The target was a TIGR03085 family metal-binding protein: MARSERRELCELMTTLGPDAPTLCEGWTAHHLAAHLHIRESDPLATVGVVMPFLKITDKRMHKLMTEMSFDDLVELVAKGPTGLSPFRIPVVDAKANSAEFFVHHEDLRRGGPYPVGPRVLPPQTDEILWNTAVGMAGFRLRKAKVGIILQRVRDGRVSDEQALVATGRTPVTVTGEPGELLLWLFGRESAAQVQLTGPANGLARVRSISLAI

The starting design was a 64-residue minibinder: SSDVNYLLAVFGAVENPEDLEKFIQLILKRQGGKLPEMIKEFIEWTLESLGPEARRRNGKYLKL

The two are predicted to dock like this:
């Protein structure tokens, strides 16, 4: 999964060029390529991004974008890191890369002015995305104070697969394909093709939650 | 926000208190002995998943 998403994202970057918009507000494809290279070459830099006064990665992105051509930067992202990860835990790196390359591939695919629908994904990719969405939802929804159920759509049909991911009264159900559920959980709410159903007060509360972080 | 996704996947894949402490020590070295509040939230979430022995070993880092 991570290798195919990496390859396809880099091919799309080359096709669309450095100025292509993304779902990440203020980021072009050039910004996205710089982000991915920095994140893979120095994953500990990501710790600074979660603190507003530590904007180290923004400065590094700008410097990288001025010092290296877009085409060379895309090639570095396509090859991936050649050194050992600072964490040295291959399972962790594989899971993090799969989620990140999938989400950023969609950020570029859907960044333009025209609507772009979900991809048809291999069944194994759908399983990885489902498990990722269910596993991450508890943290993303920890402040929701309303019950939330993820309802899986499989092959265009509502399945019998669901997961309670936040506890509370009168649950709200979020229904979609696994990739769309993951995009919704990662703050791409306007682009994610999901349906929210439930009591009106629950729906209002879920829609007030900021998932952009 | 992509960095939050990455950190969530990293902390979610930690399976034991020893690896958690290794991650915390790497972060402390990079951040000059400080832990960002979001990182403490990830640590808290991970300690809940790993159980009371992990909290006894690594709970001290929540007070930095």
């Amino acid at each position: 999964m991570a290798r195919s998403e990496r390859r396809e994202l880099c091919e799309l970057m080359t096709t669309l060029g450095p100025d292509a918009p993304t779902l990440c507000e203020g980021w072009t494809a050039h910004h996205l390529a710089a982000h991915l290279h920095i994140r893979e070459s120095d994953p500990l830099a990501t710790v600074g991004v979660v603190m507003p006064f530590l904007k180290i990665t923004d400065k590094r992105m700008h410097k990288l974008m001025t010092e290296m051509s877009f085409d060379d930067l895309v090639e570095l992202v396509a090859k991936g890191p050649t050194g050992l990860s600072p964490f040295r835990i291959p399972v962790v790196d594989a899971k993090a890369n799969s989620a990140e390359f999938f989400v950023h591939h969609e950020d570029l695919r859907r960044g333009g002015p025209y609507p772009v629908g979900p991809r048809v994904l291999p069944p194994q990719t759908d399983e990885i995305l489902w498990n990722t969405a269910v596993g991450m939802a508890g943290f993303r929804l920890r402040k929701a104070k309303v019950g939330i159920i993820l309802q899986r759509v499989r092959d265009g049909r509502v399945s019998d697969e669901q997961a309670l991911v936040a506890t509370g009264r009168t649950p709200v159900t979020v229904t979609g394909e696994p990739g769309e559920l993951l995009l919704w959980l990662f703050g791409r709410e306007s682009a994610a093709q999901v349906q929210l159903t439930g009591p009106a007060n629950g729906l209002a509360r879920v829609r007030s939650i900021s998932l952009a972080i | 926000s992509s960095d939050v996704n990455y950190l969530l996947a990293v902390f979610g894949a930690v399976e034991n208190p020893e690896d958690l402490e290794k991650f915390i020590q790497l972060i402390l070295k990079r951040q000059g002995g400080k832990l960002p509040e979001m990182i403490k939230e990830f640590i808290e979430w991970t300690l809940e998943s790993l159980g009371p022995e992990a909290r006894r070993r690594n709970g001290k880092y929540l007070k930095l």

The site was largely helical. The binder's first helix ran through it, touching target residues from His35, Arg39 and His104 to Ala96, Met136 and Phe186. Its second helix lay against the target's Leu44, Val47 and Phe87, and its third against Val50 and Phe139. All structures and effects described here were computed, not measured by experiment.

The first step, F42M, was a predicted gain for binding. In the binder's third helix, methionine rested on target Phe139 just as phenylalanine had, while binder Asn5 acquired a hydrogen bond to the backbone of target Phe186. A slimmer, more flexible side chain may have let the binder settle more comfortably. This variant became the working design.

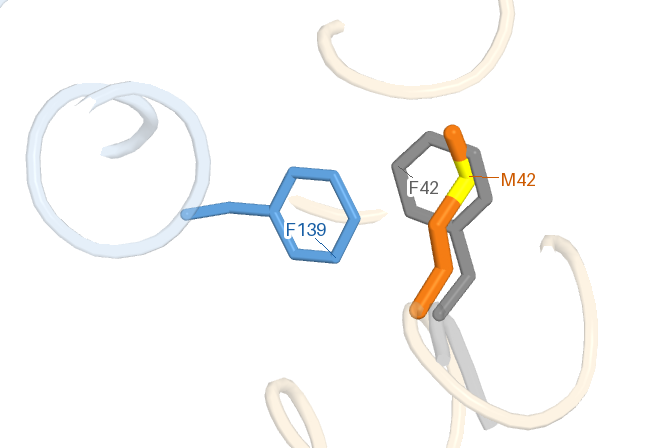
F42M beside target Phe139, with the old side chain in gray, the new one in orange and the target in blue. These views use one predicted model apiece and draw its polar contacts as dashes; the text follows the consensus of the predictions, so the two can differ.

As far as predicted binding went, D3Y/N5H/A13V was severely detrimental. Binder Asp3 had formed a salt bridge with target Arg39, Asn5 had bonded to the target backbone, and Ala13 had sat against target Val92 and Lys95. The variant could not be placed reliably, so its contacts were unknown. Enlarging three first-helix residues at once may have spoiled the fit.

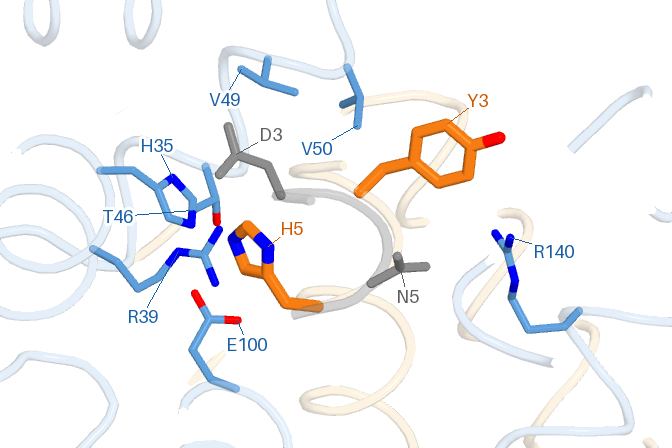
N5H and D3Y, laid onto the earlier design's pose, near target Arg39, Thr46, Val49 and Arg140.

The D3W/Y6N/D19I variant was expected to be less able to bind the target. Tryptophan at binder position 3 gave up the salt bridge to target Arg39. Asparagine at 6 hydrogen-bonded to that arginine but lost the tyrosine's reach to target Phe87, Ala96 and Glu100, and isoleucine at 19 no longer met target Ile89. Any of these losses could have mattered, and the changes were dropped.

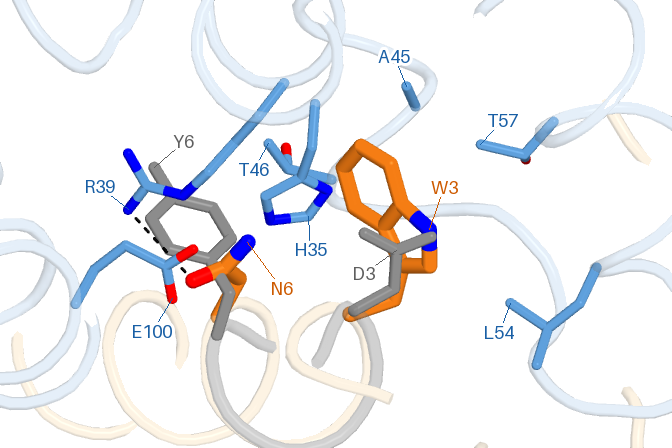
D3W and Y6N among target Arg39, Thr46 and Glu100.

Carrying S2E/L8A/W45S, the binder was greatly improved in modelled binding over the working design. Its Ser2 had hydrogen-bonded to target His35 and His104. Glutamate lay against those histidines and target Cys24 and Trp27, and formed a salt bridge with target Arg188, despite the like charge of target Asp107 nearby. The smaller binder residues, Ala8 and Ser45, shed some contacts but both stayed on target Phe139. The new charge pair and relief of crowding were both plausible causes, and all three changes were carried forward.

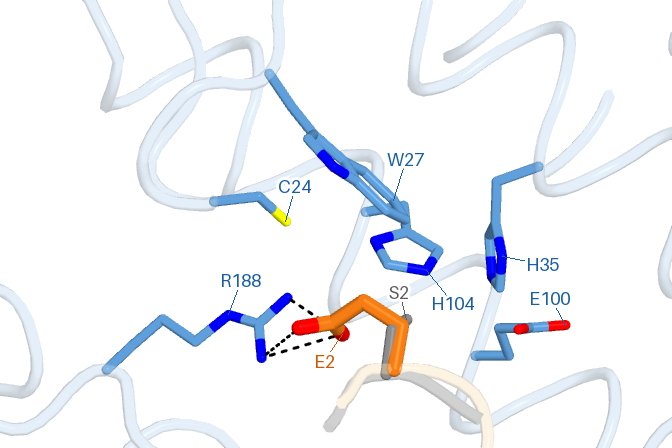
S2E with target Cys24, Trp27, His35, His104 and Arg188.

Changed by N5W/G12E/Q31T, the binder was predicted to bind far less strongly. Tryptophan at position 5 still touched target Phe186 but lost the asparagine's hydrogen bonds to that residue's backbone and to target Arg140. Glutamate at 12 pressed a charge against target Gly135 and Met136, which glycine had only grazed, and threonine at 31 exchanged target Val47 for Met51. Lost hydrogen bonds and crowding along the first helix seemed likely contributors. The working design stood.

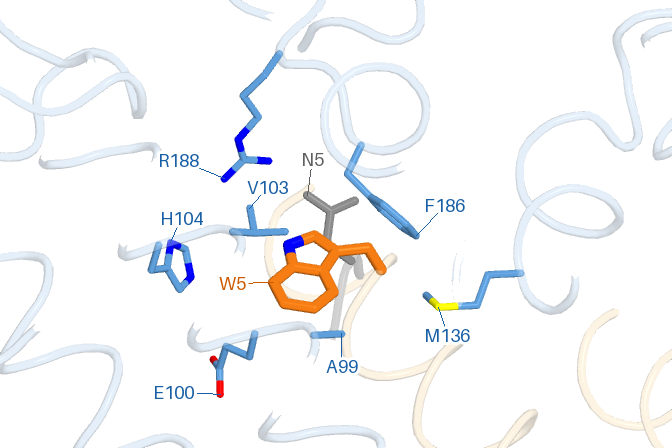
N5W near target Glu100, His104, Met136 and Phe186.

Q31F/M42L probably made little difference to binding, by the prediction. Phenylalanine in the binder's second helix extended the glutamine's contact with target Val47 to Gly48 and Met51, while leucine took over methionine's place on target Phe139. The extra nonpolar contact brought no evident benefit, and neither change was kept.

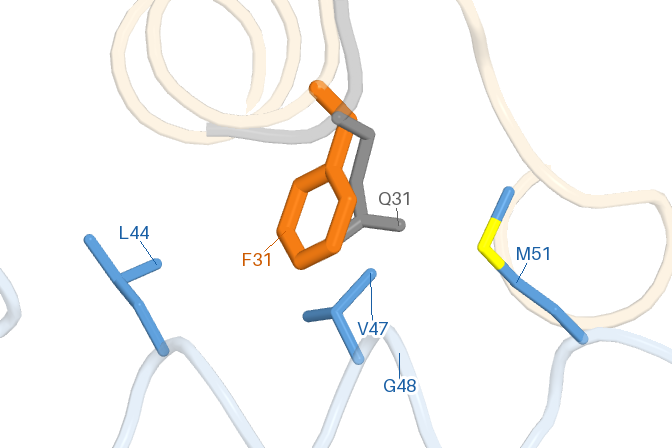
Q31F beside target Leu44, Val47, Gly48 and Met51.

The next step, L26F/I27S, was a computed loss for binding. Phenylalanine at binder position 26 kept target Phe87 and traded Arg88 for Leu44 and Val47. Serine at 27 scarcely reached target Val47, where isoleucine had been seated, and binder Ile39 lost that valine too. Disturbing the aliphatic cover over this hydrophobic spot may have cost more than the ring supplied.

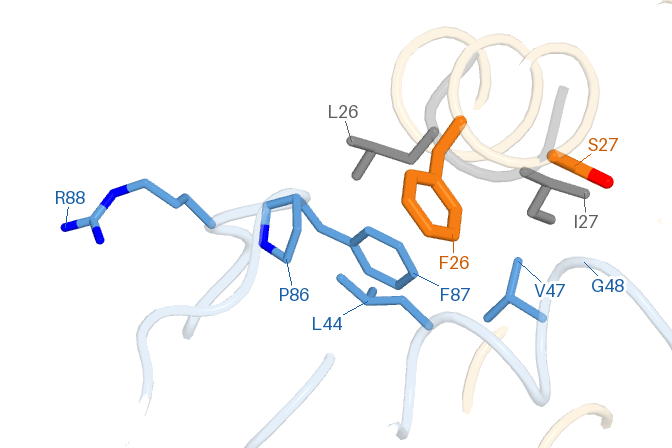
L26F and I27S with target Leu44, Val47, Phe87 and Arg88.

For binding to the target, E2H/S45W was modelled as detrimental. Histidine at binder position 2 stayed near target Cys24, Trp27 and His35 but lost His104 and the salt bridge to Arg188. The restored tryptophan spread over target Gly135, Gly138 and Phe139, while binder Val4 and Ala8 came off that phenylalanine. Either the missing charge or the returning bulk could have been responsible, and the binder kept Glu2 and Ser45.

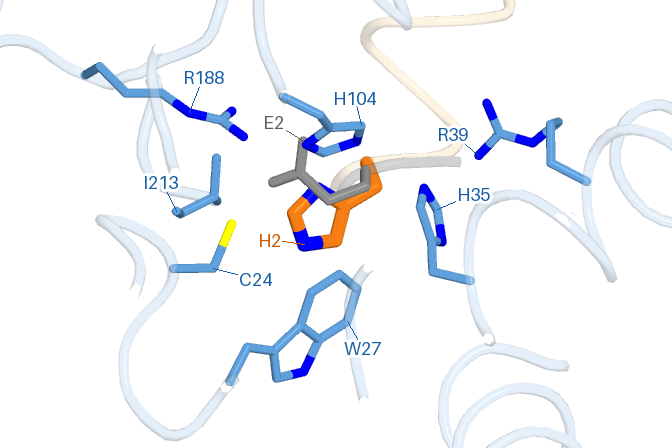
E2H among target Cys24, Trp27, His35, His104 and Arg188.

A9V/S49R was predicted to leave the binder better able to bind the target. Its Ala9 had only brushed a mostly nonpolar patch formed by target Ala96, Ala99, Thr132, Met136 and Phe186, and valine made contact across all of it. Arginine at 49 just reached target Gly135, where serine had made no lasting contact. Better filling beneath the first helix was an attractive explanation, though valine was not tested alone. Both changes entered the working design.

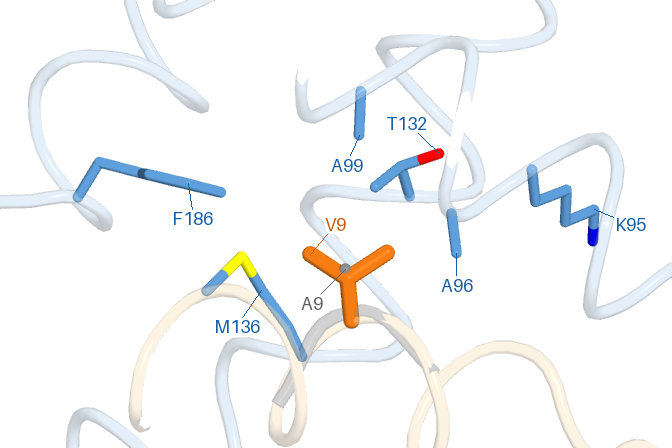
A9V surrounded by target Ala96, Ala99, Thr132, Met136 and Phe186.

With E2V/A13Y, the binder was impaired in computed binding relative to that new working design. Valine at position 2 could not pair with target Arg188 and also lost Cys24 and His104. Tyrosine at 13 left target Val92 and hydrogen-bonded to target Thr132 and the Ile128 backbone, but binder Tyr6 lost its hydrogen bond to target Arg39. The new bonds apparently did not repay the losses.

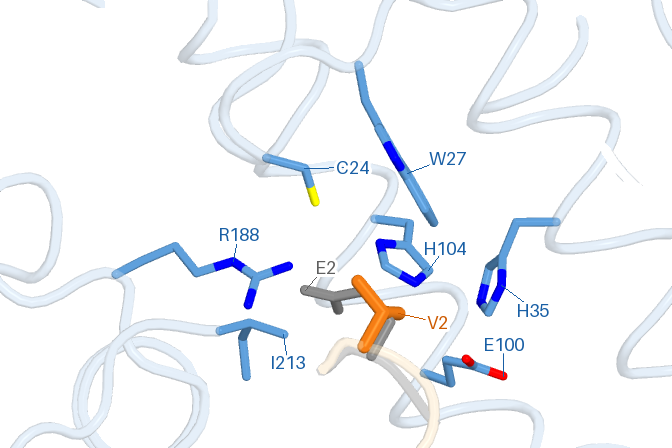
E2V with target Trp27, His35, His104 and Arg188.

Given M42L alone, the binder was expected to bind about as strongly as before. Leucine lay on target Phe139 as methionine had, and rearrangements elsewhere, including target Arg39 switching its polar partner from binder Tyr6 to Asp3, had no clear net effect. Either aliphatic side chain seemed adequate, and methionine stayed.

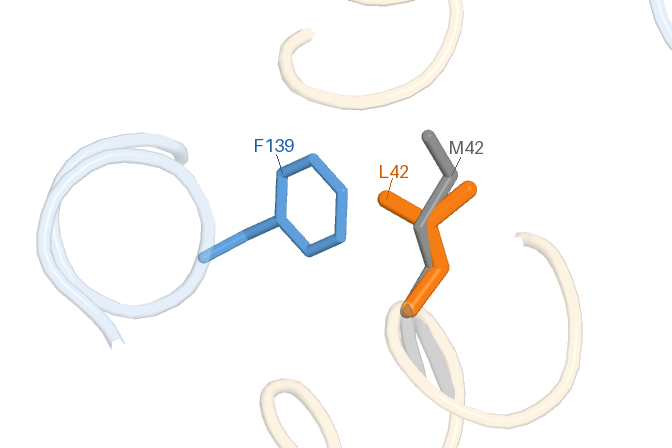
M42L against target Phe139.

V9A/G12A probably left modelled binding about where it was. Alanine at binder position 9 retained only target Ala96 from the valine's patch, while the new methyl group at 12 met target Thr132, Gly135 and Met136. Binder Arg49 also hydrogen-bonded to the backbone of target Gly135. Packing added one helical turn away may have made up for what was removed, but the pair was not adopted.

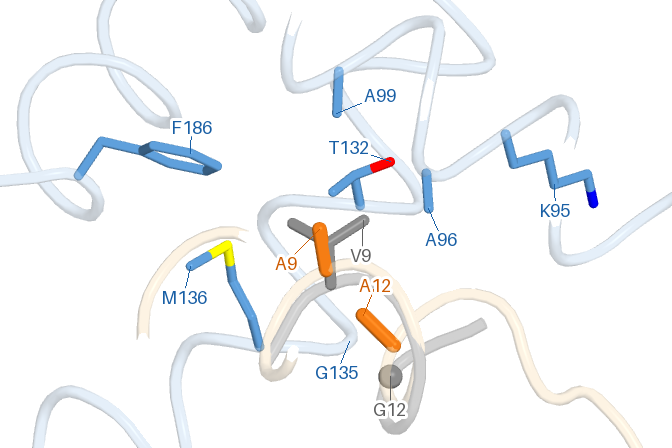
V9A and G12A near target Ala96, Thr132, Gly135 and Met136.

The combination V9A/G12A/M42L was binding-neutral in the prediction. Binder position 9 again withdrew to target Ala96, the alanine at 12 touched target Gly135 and Met136, and leucine held target Phe139. This agreed with the two preceding steps, and the working design was unchanged.

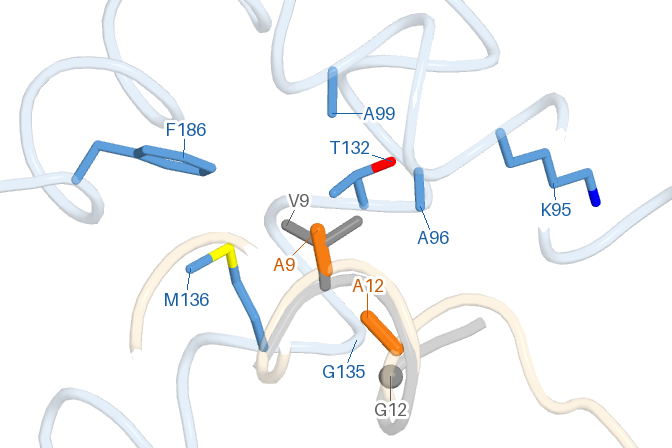
V9A and G12A with target Ala96, Ala99, Gly135, Met136 and Phe186.

As far as expected binding went, S1K/R49L was detrimental. The binder's Ser1 had made no stable contact, and lysine only skimmed target Phe186 and Ala212. Leucine at 49 sat more closely on target Gly135 than arginine had. These contacts did not explain the decline, and both changes were set aside.

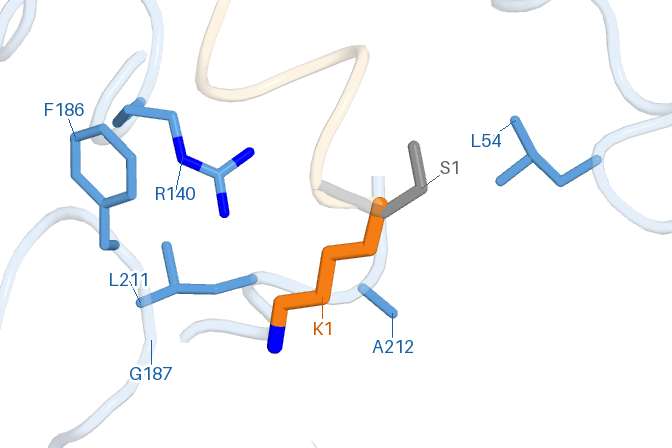
S1K near target Arg140, Phe186 and Ala212.

The A8M/V10I/L26K variant was computed to be less able to bind. Methionine at binder position 8 added target Arg140 and Ile213, while isoleucine at 10 exchanged target Phe87 for Ala96. Lysine at 26 kept target Phe87 and bonded to the Pro86 backbone, but left the like-charged Arg88. Binder Tyr6 also lost target Phe87 and Glu100, suggesting that the first helix had been partly unseated.

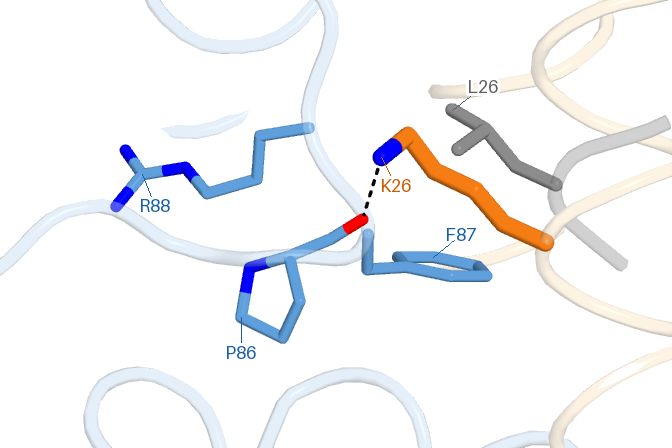
L26K beside target Pro86, Phe87 and Arg88.

Carrying Y6W/G12H, the binder was greatly impaired in predicted binding against the working design. Tryptophan at position 6 gained target Thr46 but lost the tyrosine's hydrogen bond to Arg39 and its contacts with Phe87 and Ala96. Histidine at 12 put a ring against target Gly135, where glycine had needed almost no room. Both side chains may have been too large for this face of the helix.

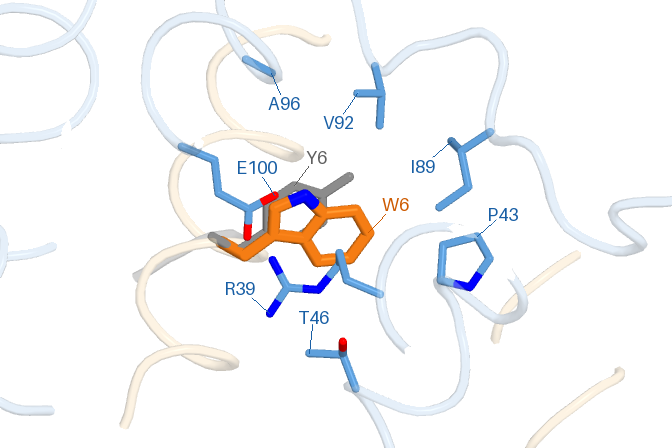
Y6W among target Arg39, Pro43, Thr46, Ala96 and Glu100.

The best design overall, predicted to bind far better than the start, carried S2E/L8A/A9V/F42M/W45S/S49R: SEDVNYLAVVFGAVENPEDLEKFIQLILKRQGGKLPEMIKEMIESTLERLGPEARRRNGKYLKL

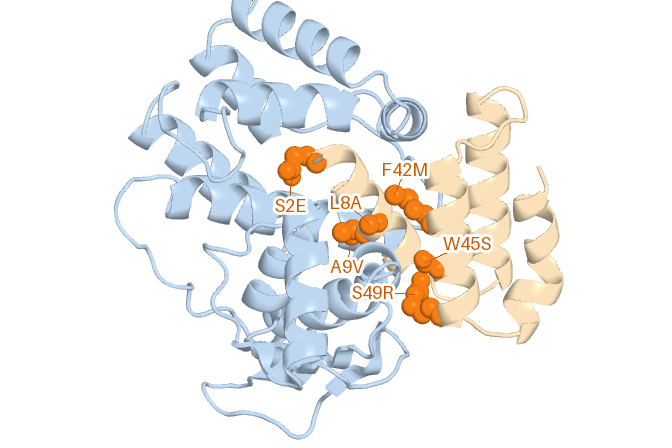
The final complex, with the target in pale blue, the binder in pale orange and the side chains that differ from the start as orange spheres.

For this target, the predictions favored a closely seated first helix with specific polar partners. In the binder, that meant glutamate at 2 facing target Arg188, asparagine at 5 bonding to target Arg140 and the Phe186 backbone, and tyrosine at 6 spanning target Arg39 and Phe87, with aspartate retained at 3. The rest of that face did best with compact side chains: alanine at 8 and 13, valine at 10, and either valine and glycine or two alanines at 9 and 12. Most of these preferences were inferred from changes made in groups.

On the flanks, the predictions favored aliphatic binder residues: leucine at 26 on target Phe87, isoleucine at 27 on target Val47, and methionine or leucine at 42 on target Phe139, accompanied by serine at 45 and arginine at 49. They disfavored phenylalanine at 42, along with variants that removed the charge at 2, replaced the tyrosine at 6, or put larger side chains at 3, 5, 12 or 13.